Side-chain swaps in a nanobody against a putative acetyltransferase

The target was a putative acetyltransferase from Hyphomicrobiales.

Target sequence: MREADVPALAAMRRDDELQAQLLTVADALDDNAMAAWIERRTGEPGGAFQVVADARSEAFLGFVQVSHVHRRNRVGQGGLALASHARGQGFGHEAMALLLDYAARRLGLTKLMAEIRADNAASLRVHHAAGYRTVGLMTGHFHGRDGVHDVALLERHLGDMAS

Starting nanobody: QWQLVESGGGLVQAGGSLRLSCTASGFTLSKYNMGWYRQTAGNEREWVAFITPSGRTSYADSVEGRFTISRDNAKNTVYLQMNSLKPEDTAVYYCAAFPGRIRLYDAPDYWGQGTPVTVSS

Predicted structure:
Amino acid sequence: MREADVPALAAMRRDDELQAQLLTVADALDDNAMAAWIERRTGEPGGAFQVVADARSEAFLGFVQVSHVHRRNRVGQGGLALASHARGQGFGHEAMALLLDYAARRLGLTKLMAEIRADNAASLRVHHAAGYRTVGLMTGHFHGRDGVHDVALLERHLGDMAS
Amino acid sequence: QWQLVESGGGLVQAGGSLRLSCTASGFTLSKYNMGWYRQTAGNEREWVAFITPSGRTSYADSVEGRFTISRDNAKNTVYLQMNSLKPEDTAVYYCAAFPGRIRLYDAPDYWGQGTPVTVSS
Repeated sequence: MREADVPALAAMRRDDELQAQLLTVADALDDNAMAAWIERRTGEPGGAFQVVADARSEAFLGFVQVSHVHRRNRVGQGGLALASHARGQGFGHEAMALLLDYAARRLGLTKLMAEIRADNAASLRVHHAAGYRTVGLMTGHFHGRDGVHDVALLERHLGDMAS
Repeated sequence: QWQLVESGGGLVQAGGSLRLSCTASGFTLSKYNMGWYRQTAGNEREWVAFITPSGRTSYADSVEGRFTISRDNAKNTVYLQMNSLKPEDTAVYYCAAFPGRIRLYDAPDYWGQGTPVTVSS
């Protein structure tokens, strides 16, 4: 992550609708809160936080994350978020492919989990196209500013990614 | 096992030239976007040049007009011709292959080991 990415990451954290799709609410939005959020996201033991960038221009497009890694079981939770200007261009599918490859080859994981609002049809389509399978519905799981939402639980086995 | 191997680095006087090579083994470069990057100690890696499978090129402002990226698909190799070298071009140079339009900025997707270039005044 570059110092120049910090303002763009902060803008994504301040985007309340995006955060609601990521199953969270940002209660504090000052610069100290942004720095603390970035430190937590980048400092998770055994995990990863990776900026998604345009390959040529290096323009910031979003991020992927692997969190809640269990080293012995080789399972983690995958996250993907695009900045608003990067959506609707197929970058979600490309970023997902990079996340799966990173989790398998760099982190040595055999499975990723994902938690997605049940009403987030776009994210569900990207995950299913990437080979995730829905394994359950967690009713009333996310308490957003606008109410309570159901969350789909998905899994992706990574055995077909390993050499 | 596929890999990228950079070569052609070395010590050169300011105003001189070097040609860097990046050869792939275990996979075919012709379908990949290819890039050259450089890194100095204590700094982040900096993009230098980019070439598409169709041969379209682009360059960082700091090197445009002095550096030329090219590819030879028959030799499975990408080149960086560096002319009019300056001391600020001193860095370790890396090549990279990108299967698509995006990358994970800090993760090595398909990177070589690097070749050092030193430009003396």

All structures and binding effects described here were predicted by computer, and none was measured in the laboratory.

1. The first candidate changed Arg103 to Met in the binder's CDR3 loop. The arginine had made a backbone hydrogen bond with target Ala53, touched Ala55 and formed a salt bridge with target Glu58. A predicted gain made this the baseline. Methionine kept the backbone bond and lay against all three residues, suggesting that nonpolar packing suited the site better than charge pairing.

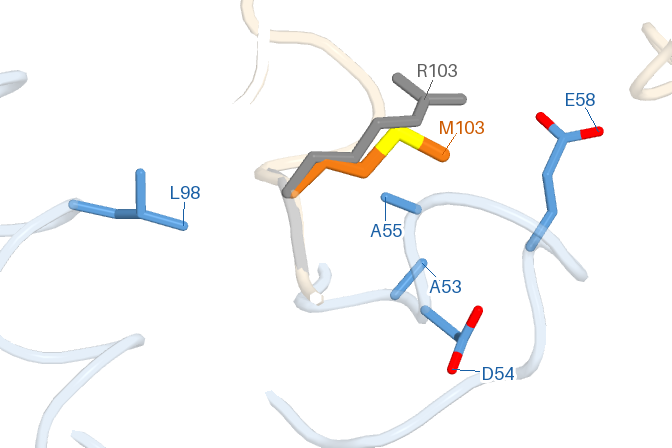
Arg103 to Met near target Ala53, Ala55 and Glu58, with the old side chain gray, the new one orange and target residues blue. In every panel, a dashed line is a polar contact in that particular model; the text counts only contacts that most of the models share.

2. Three CDR3 swaps came together: Phe98 to Tyr, Met103 to Arg and Leu104 to Phe. Phe98 and Met103 had both touched target Ala55, while Leu104 sat in a pocket of target Gln50, Val64, Leu98 and Tyr102. The predicted loss was large. The complex could not be modelled reliably, so no contact or single swap could be blamed.

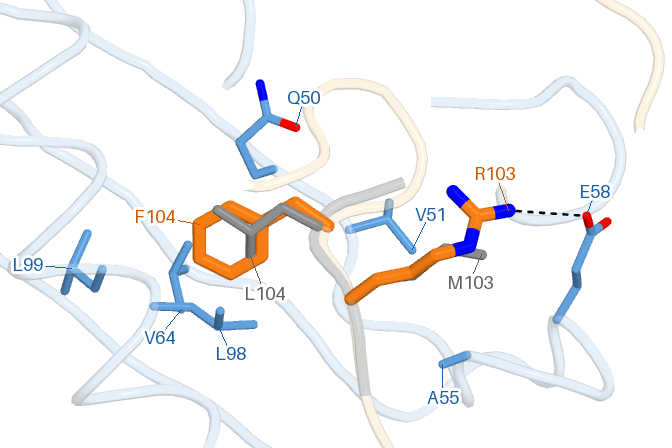
Leu104 to Phe and Met103 to Arg, with target Gln50, Ala55, Glu58 and Leu98.

3. Leu104 to Val altered only the residue in that pocket. It brought a predicted loss. Valine reached just target Gln50 and Leu98, and binder Tyr105 lost its backbone bond to target Val51. The shorter side chain probably left the pocket underfilled.

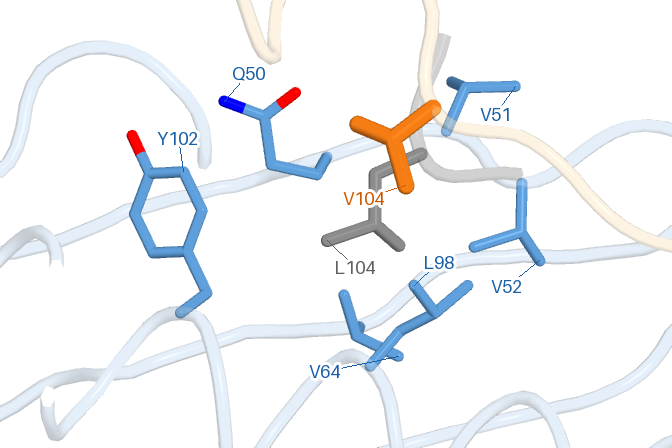
Leu104 to Val among target Gln50, Val64, Leu98 and Tyr102.

4. Ser58 to Glu in CDR2 accompanied Tyr105 to Arg in CDR3. The serine had grazed target Arg56, and the tyrosine had rested on target Arg2, Val51 and Ala53. The pair gave a predicted gain and was kept. The glutamate formed a salt bridge with target Arg56, and the arginine another with target Asp5, despite lying near Arg2. Either pairing may have helped.

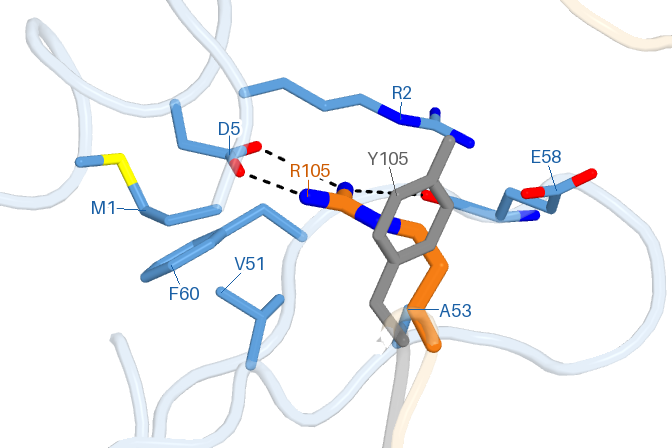
Tyr105 to Arg beside target Arg2, Asp5, Val51 and Glu58.

5. Leu104 to Trp replaced the binder leucine touching target Gln50, Leu98 and Tyr102. A predicted loss followed. Tryptophan also reached target Val52 and Val64, but binder Ala107 and Pro108 lost contacts, as though the bulky ring had displaced the adjoining loop.

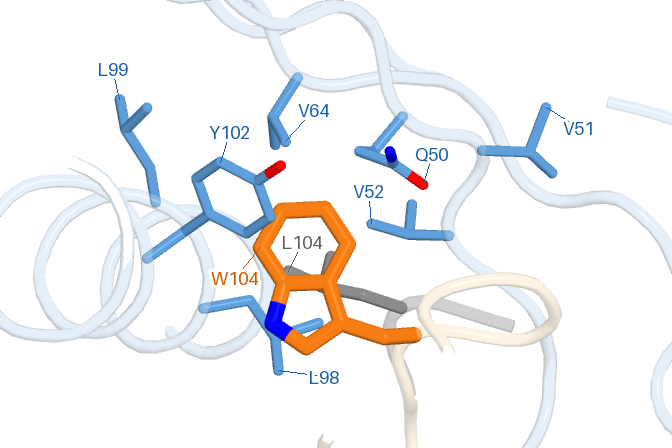
Leu104 to Trp among target Val52, Val64, Leu98 and Tyr102.

6. Tyr110 to Phe removed the hydroxyl from a CDR3 residue hydrogen-bonded to target Asp101. Predicted binding was essentially unchanged, and the baseline stood. Phenylalanine only brushed target Arg105, so the bond apparently mattered little in this setting.

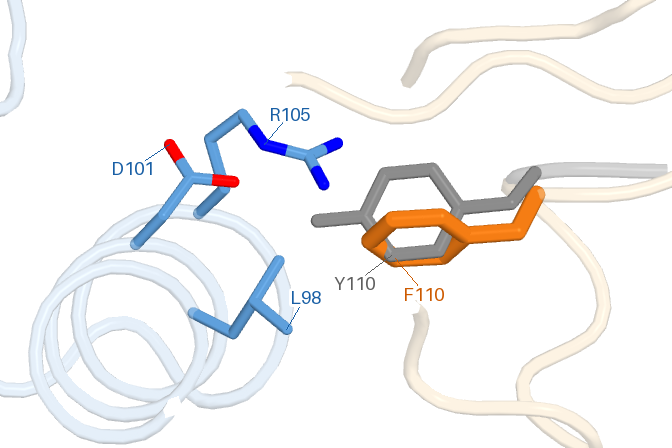
Tyr110 to Phe near target Leu98, Asp101 and Arg105.

7. This candidate combined Met103 to Val with Asp109 to His in CDR3. Methionine had contacted target Ala53 and Ala55, and aspartate had formed salt bridges with target Arg105 and Arg106. The result was a predicted loss. Valine preserved methionine's contacts, whereas histidine leaned on target Tyr102 and Arg106 without the bridges. Lost charge pairing was a plausible cause, though neither swap was tested alone.

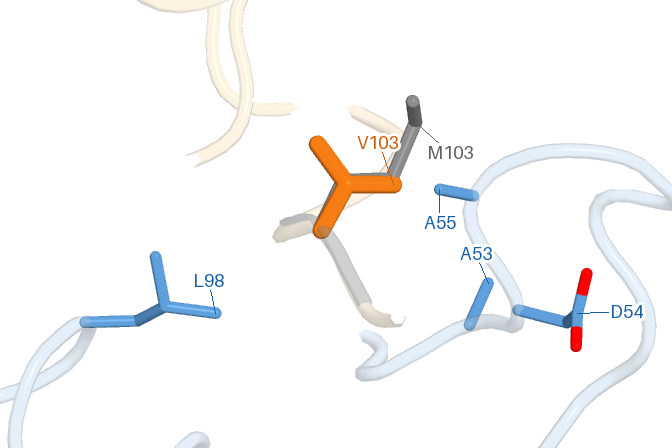
Met103 to Val beside target Ala53, Asp54 and Ala55.

8. Leu104 to Arg put a charge where the binder had met target Gln50, Leu98 and Tyr102. It produced a large predicted loss. Arginine kept those neighbors and paired with target Asp101, but approached target Arg105. Repulsion and the cost of a charge in largely nonpolar surroundings probably outweighed the new salt bridge.

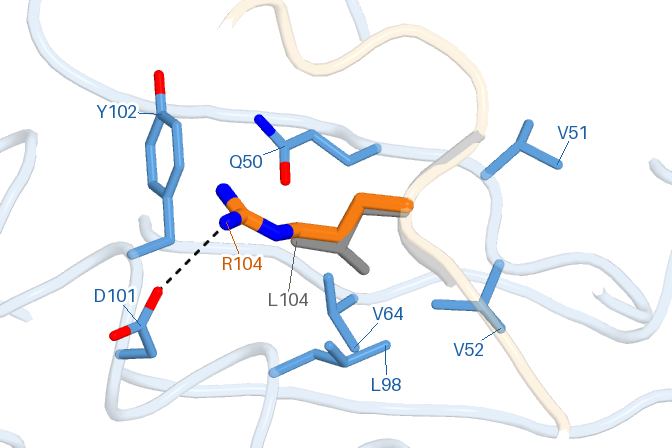
Leu104 to Arg among target Gln50, Leu98, Asp101 and Tyr102.

9. Pro99 to Phe, Ile102 to Val and Leu104 to Phe changed three CDR3 residues that all touched target Leu98. The isoleucine had also covered a patch including target Val52, Leu61 and Phe91. With a predicted gain, this became the baseline. Phe99 added target Ala97, Val102 covered less of the patch, and Phe104 extended to target Val52 and Val64. Together they probably fitted the nonpolar surface more closely.

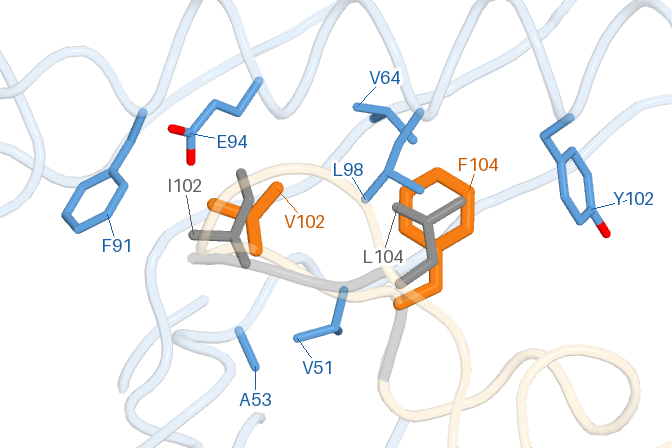
Ile102 to Val and Leu104 to Phe, with target Val64, Phe91, Leu98 and Tyr102.

10. Phe104 to Leu reversed one of those swaps, removing the ring that reached target Val52 and Val64. A large predicted loss resulted. Leucine touched neither residue, suggesting that phenylalanine's deeper reach mattered, at least alongside binder Phe99 and Val102.

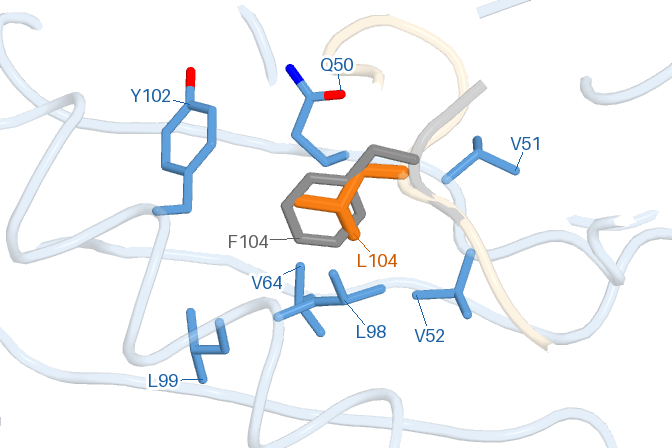
Phe104 to Leu among target Gln50, Val52, Val64 and Leu98.

11. Arg101 to Gly removed a CDR3 side chain that had paired with target Asp54 and lain against Phe91. The swap yielded a predicted gain and was carried forward. Glycine retained the backbone hydrogen bonds to target Ala55 and Glu94. The contacts did not clearly explain the gain, although glycine may have eased the loop's turn.

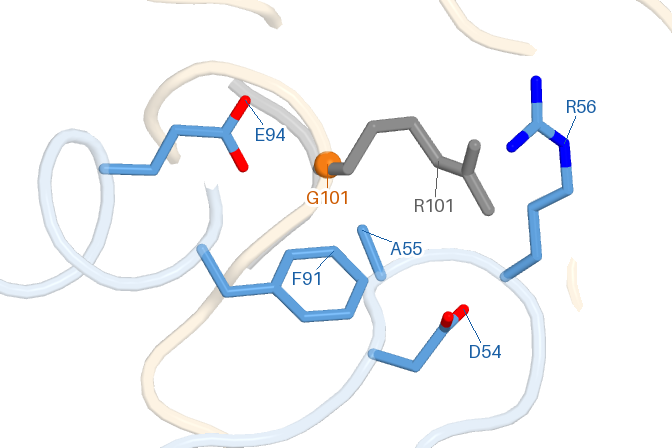
Arg101 to Gly near target Asp54, Ala55, Phe91 and Glu94.

12. Met103 to Leu exchanged the binder side chain lying over target Ala53 and Ala55. The outcome was a predicted loss. Leucine held the backbone bond but no longer packed against Ala53, perhaps because a branched chain followed this strand less closely than flexible methionine.

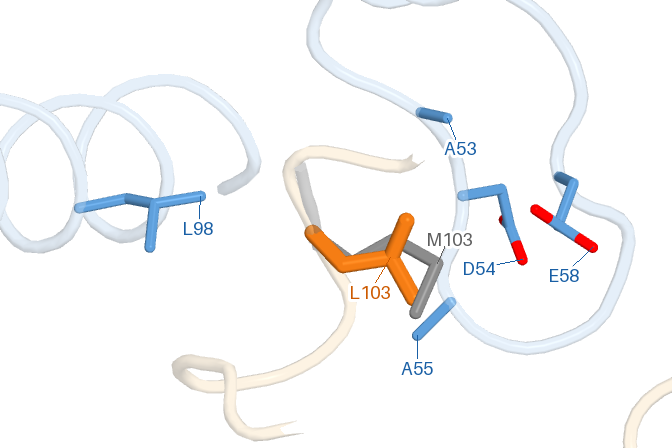
Met103 to Leu beside target Ala53, Ala55 and Glu58.

13. Glu58 to Lys, Asp106 to Gly and Asp109 to Tyr replaced binder acids paired with target Arg56, Arg2 and Arg106, respectively. The candidate showed a large predicted loss. Lysine faced target Arg56 with a like charge, glycine made no lasting contact, and tyrosine rested on target Tyr102 and Arg106. The broken salt bridges were the likely cause, in unknown proportions.

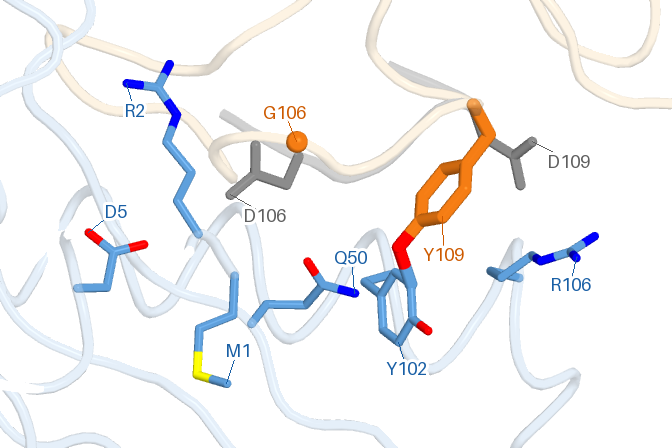
Asp109 to Tyr and Asp106 to Gly, with target Met1, Arg2, Tyr102 and Arg106.

14. Phe27 to Ile altered a CDR1 residue that had scarcely reached target Arg105. There was no clear predicted gain or loss, and phenylalanine stayed. Isoleucine settled against that arginine, a peripheral contact that seemed to add little.

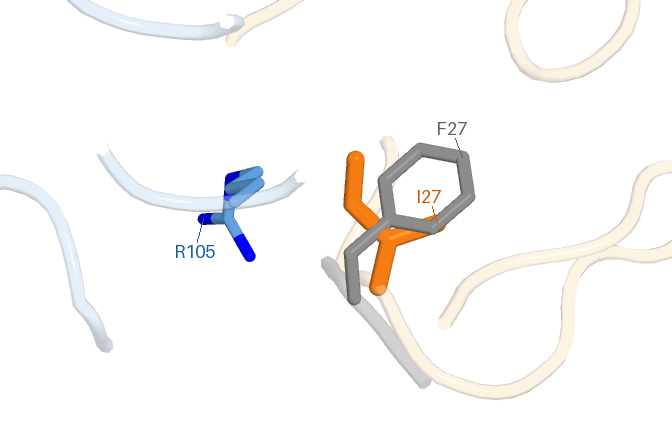
Phe27 to Ile beside target Arg105.

15. Tyr32 to Phe in CDR1 joined Phe99 to Pro and Tyr110 to Phe in CDR3. Both tyrosines had hydrogen-bonded to target Asp101, and Phe99 had covered target Ala97, Leu98 and Asp101. Together the swaps caused a large predicted loss. Neither new phenylalanine held a stable contact, and proline touched only Leu98. The grip on this helix had probably loosened. Because Tyr110 to Phe had been neutral on an earlier baseline, the other swaps or the combination seemed likelier causes.

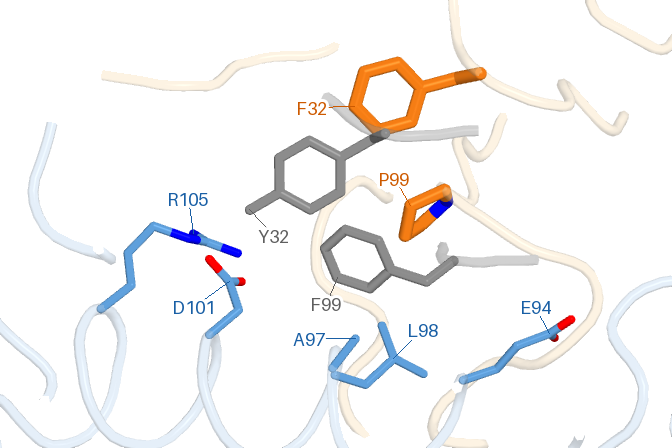
Phe99 to Pro and Tyr32 to Phe, with target Ala97, Leu98, Asp101 and Arg105.

16. The binder swaps Glu58 to Asp and Ala107 to Tyr came together. Glutamate had paired with target Arg56, while alanine had skimmed target Gln50 and Tyr102. The predicted loss was large. Aspartate paired instead with target Arg2, near the like charge of target Glu58. Tyrosine engaged target Leu98, Asp101, Tyr102 and Arg106, but binder Trp2, Tyr32 and Phe99 lost contacts on that helix. The added bulk or the shorter acid may have shifted the binder.

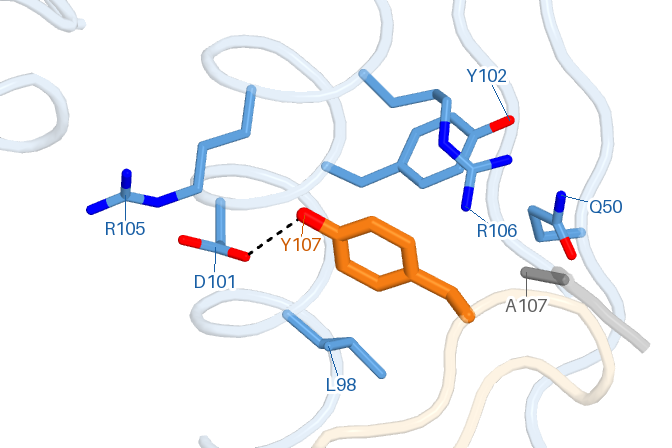
Ala107 to Tyr near target Leu98, Asp101, Tyr102 and Arg106.

17. Met103 to Arg restored the binder's original residue where methionine had covered target Ala53 and Ala55. It gave a predicted loss. Arginine regained its salt bridge with target Glu58 but stopped packing against Ala53, and binder Arg45 lost its own bridge to that glutamate. One charge pair had apparently just replaced another, at the expense of packing.

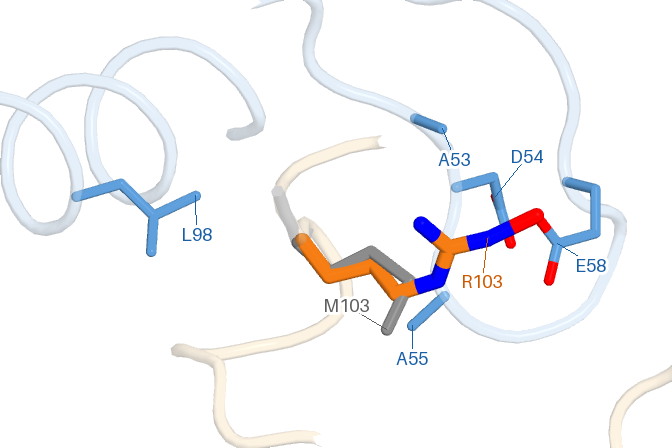
Met103 to Arg beside target Ala53, Ala55 and Glu58.

The best design was candidate 11, which had a confidently modelled interface and a large predicted gain over the start. It carried Ser58 to Glu, Pro99 to Phe, Arg101 to Gly, Ile102 to Val, Arg103 to Met, Leu104 to Phe and Tyr105 to Arg.

Final nanobody: QWQLVESGGGLVQAGGSLRLSCTASGFTLSKYNMGWYRQTAGNEREWVAFITPSGRTEYADSVEGRFTISRDNAKNTVYLQMNSLKPEDTAVYYCAAFFGGVMFRDAPDYWGQGTPVTVSS

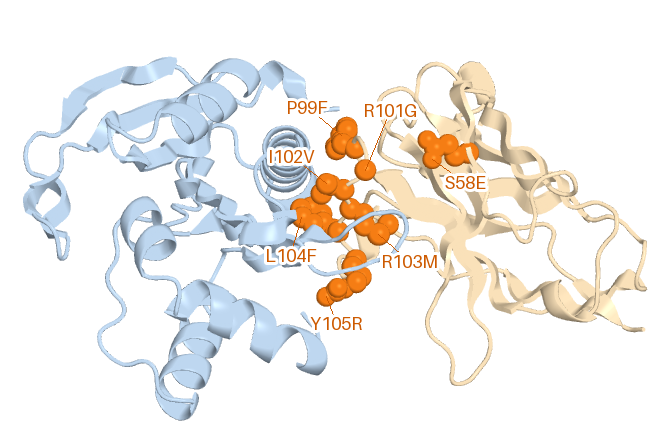
The final complex, with the target pale blue, the binder pale orange and side chains that differ from the start as orange spheres.

The predictions favored a binder whose CDR3 hydrogen-bonded along the target backbone at Ala53 and Ala55 and set nonpolar side chains around target Leu98. Binder position 104 did best with phenylalanine, in the company of Phe99 and Val102. Leucine and valine appeared too small there, tryptophan too bulky and arginine too polar. Position 103 preferred methionine to branched or charged residues, and position 101 did better as glycine than as arginine.

Around this core, the favored binder placed acids at 58, 106 and 109 opposite target arginines, its own Arg105 opposite target Asp5, and Tyr32 near target Asp101, although support for these came from combined swaps. Single swaps at binder positions 27 and 110 made little difference. The predictions argued against stripping away the acids or the helix contacts, possibly against bulk at binder position 107, and against trading core packing for a salt bridge.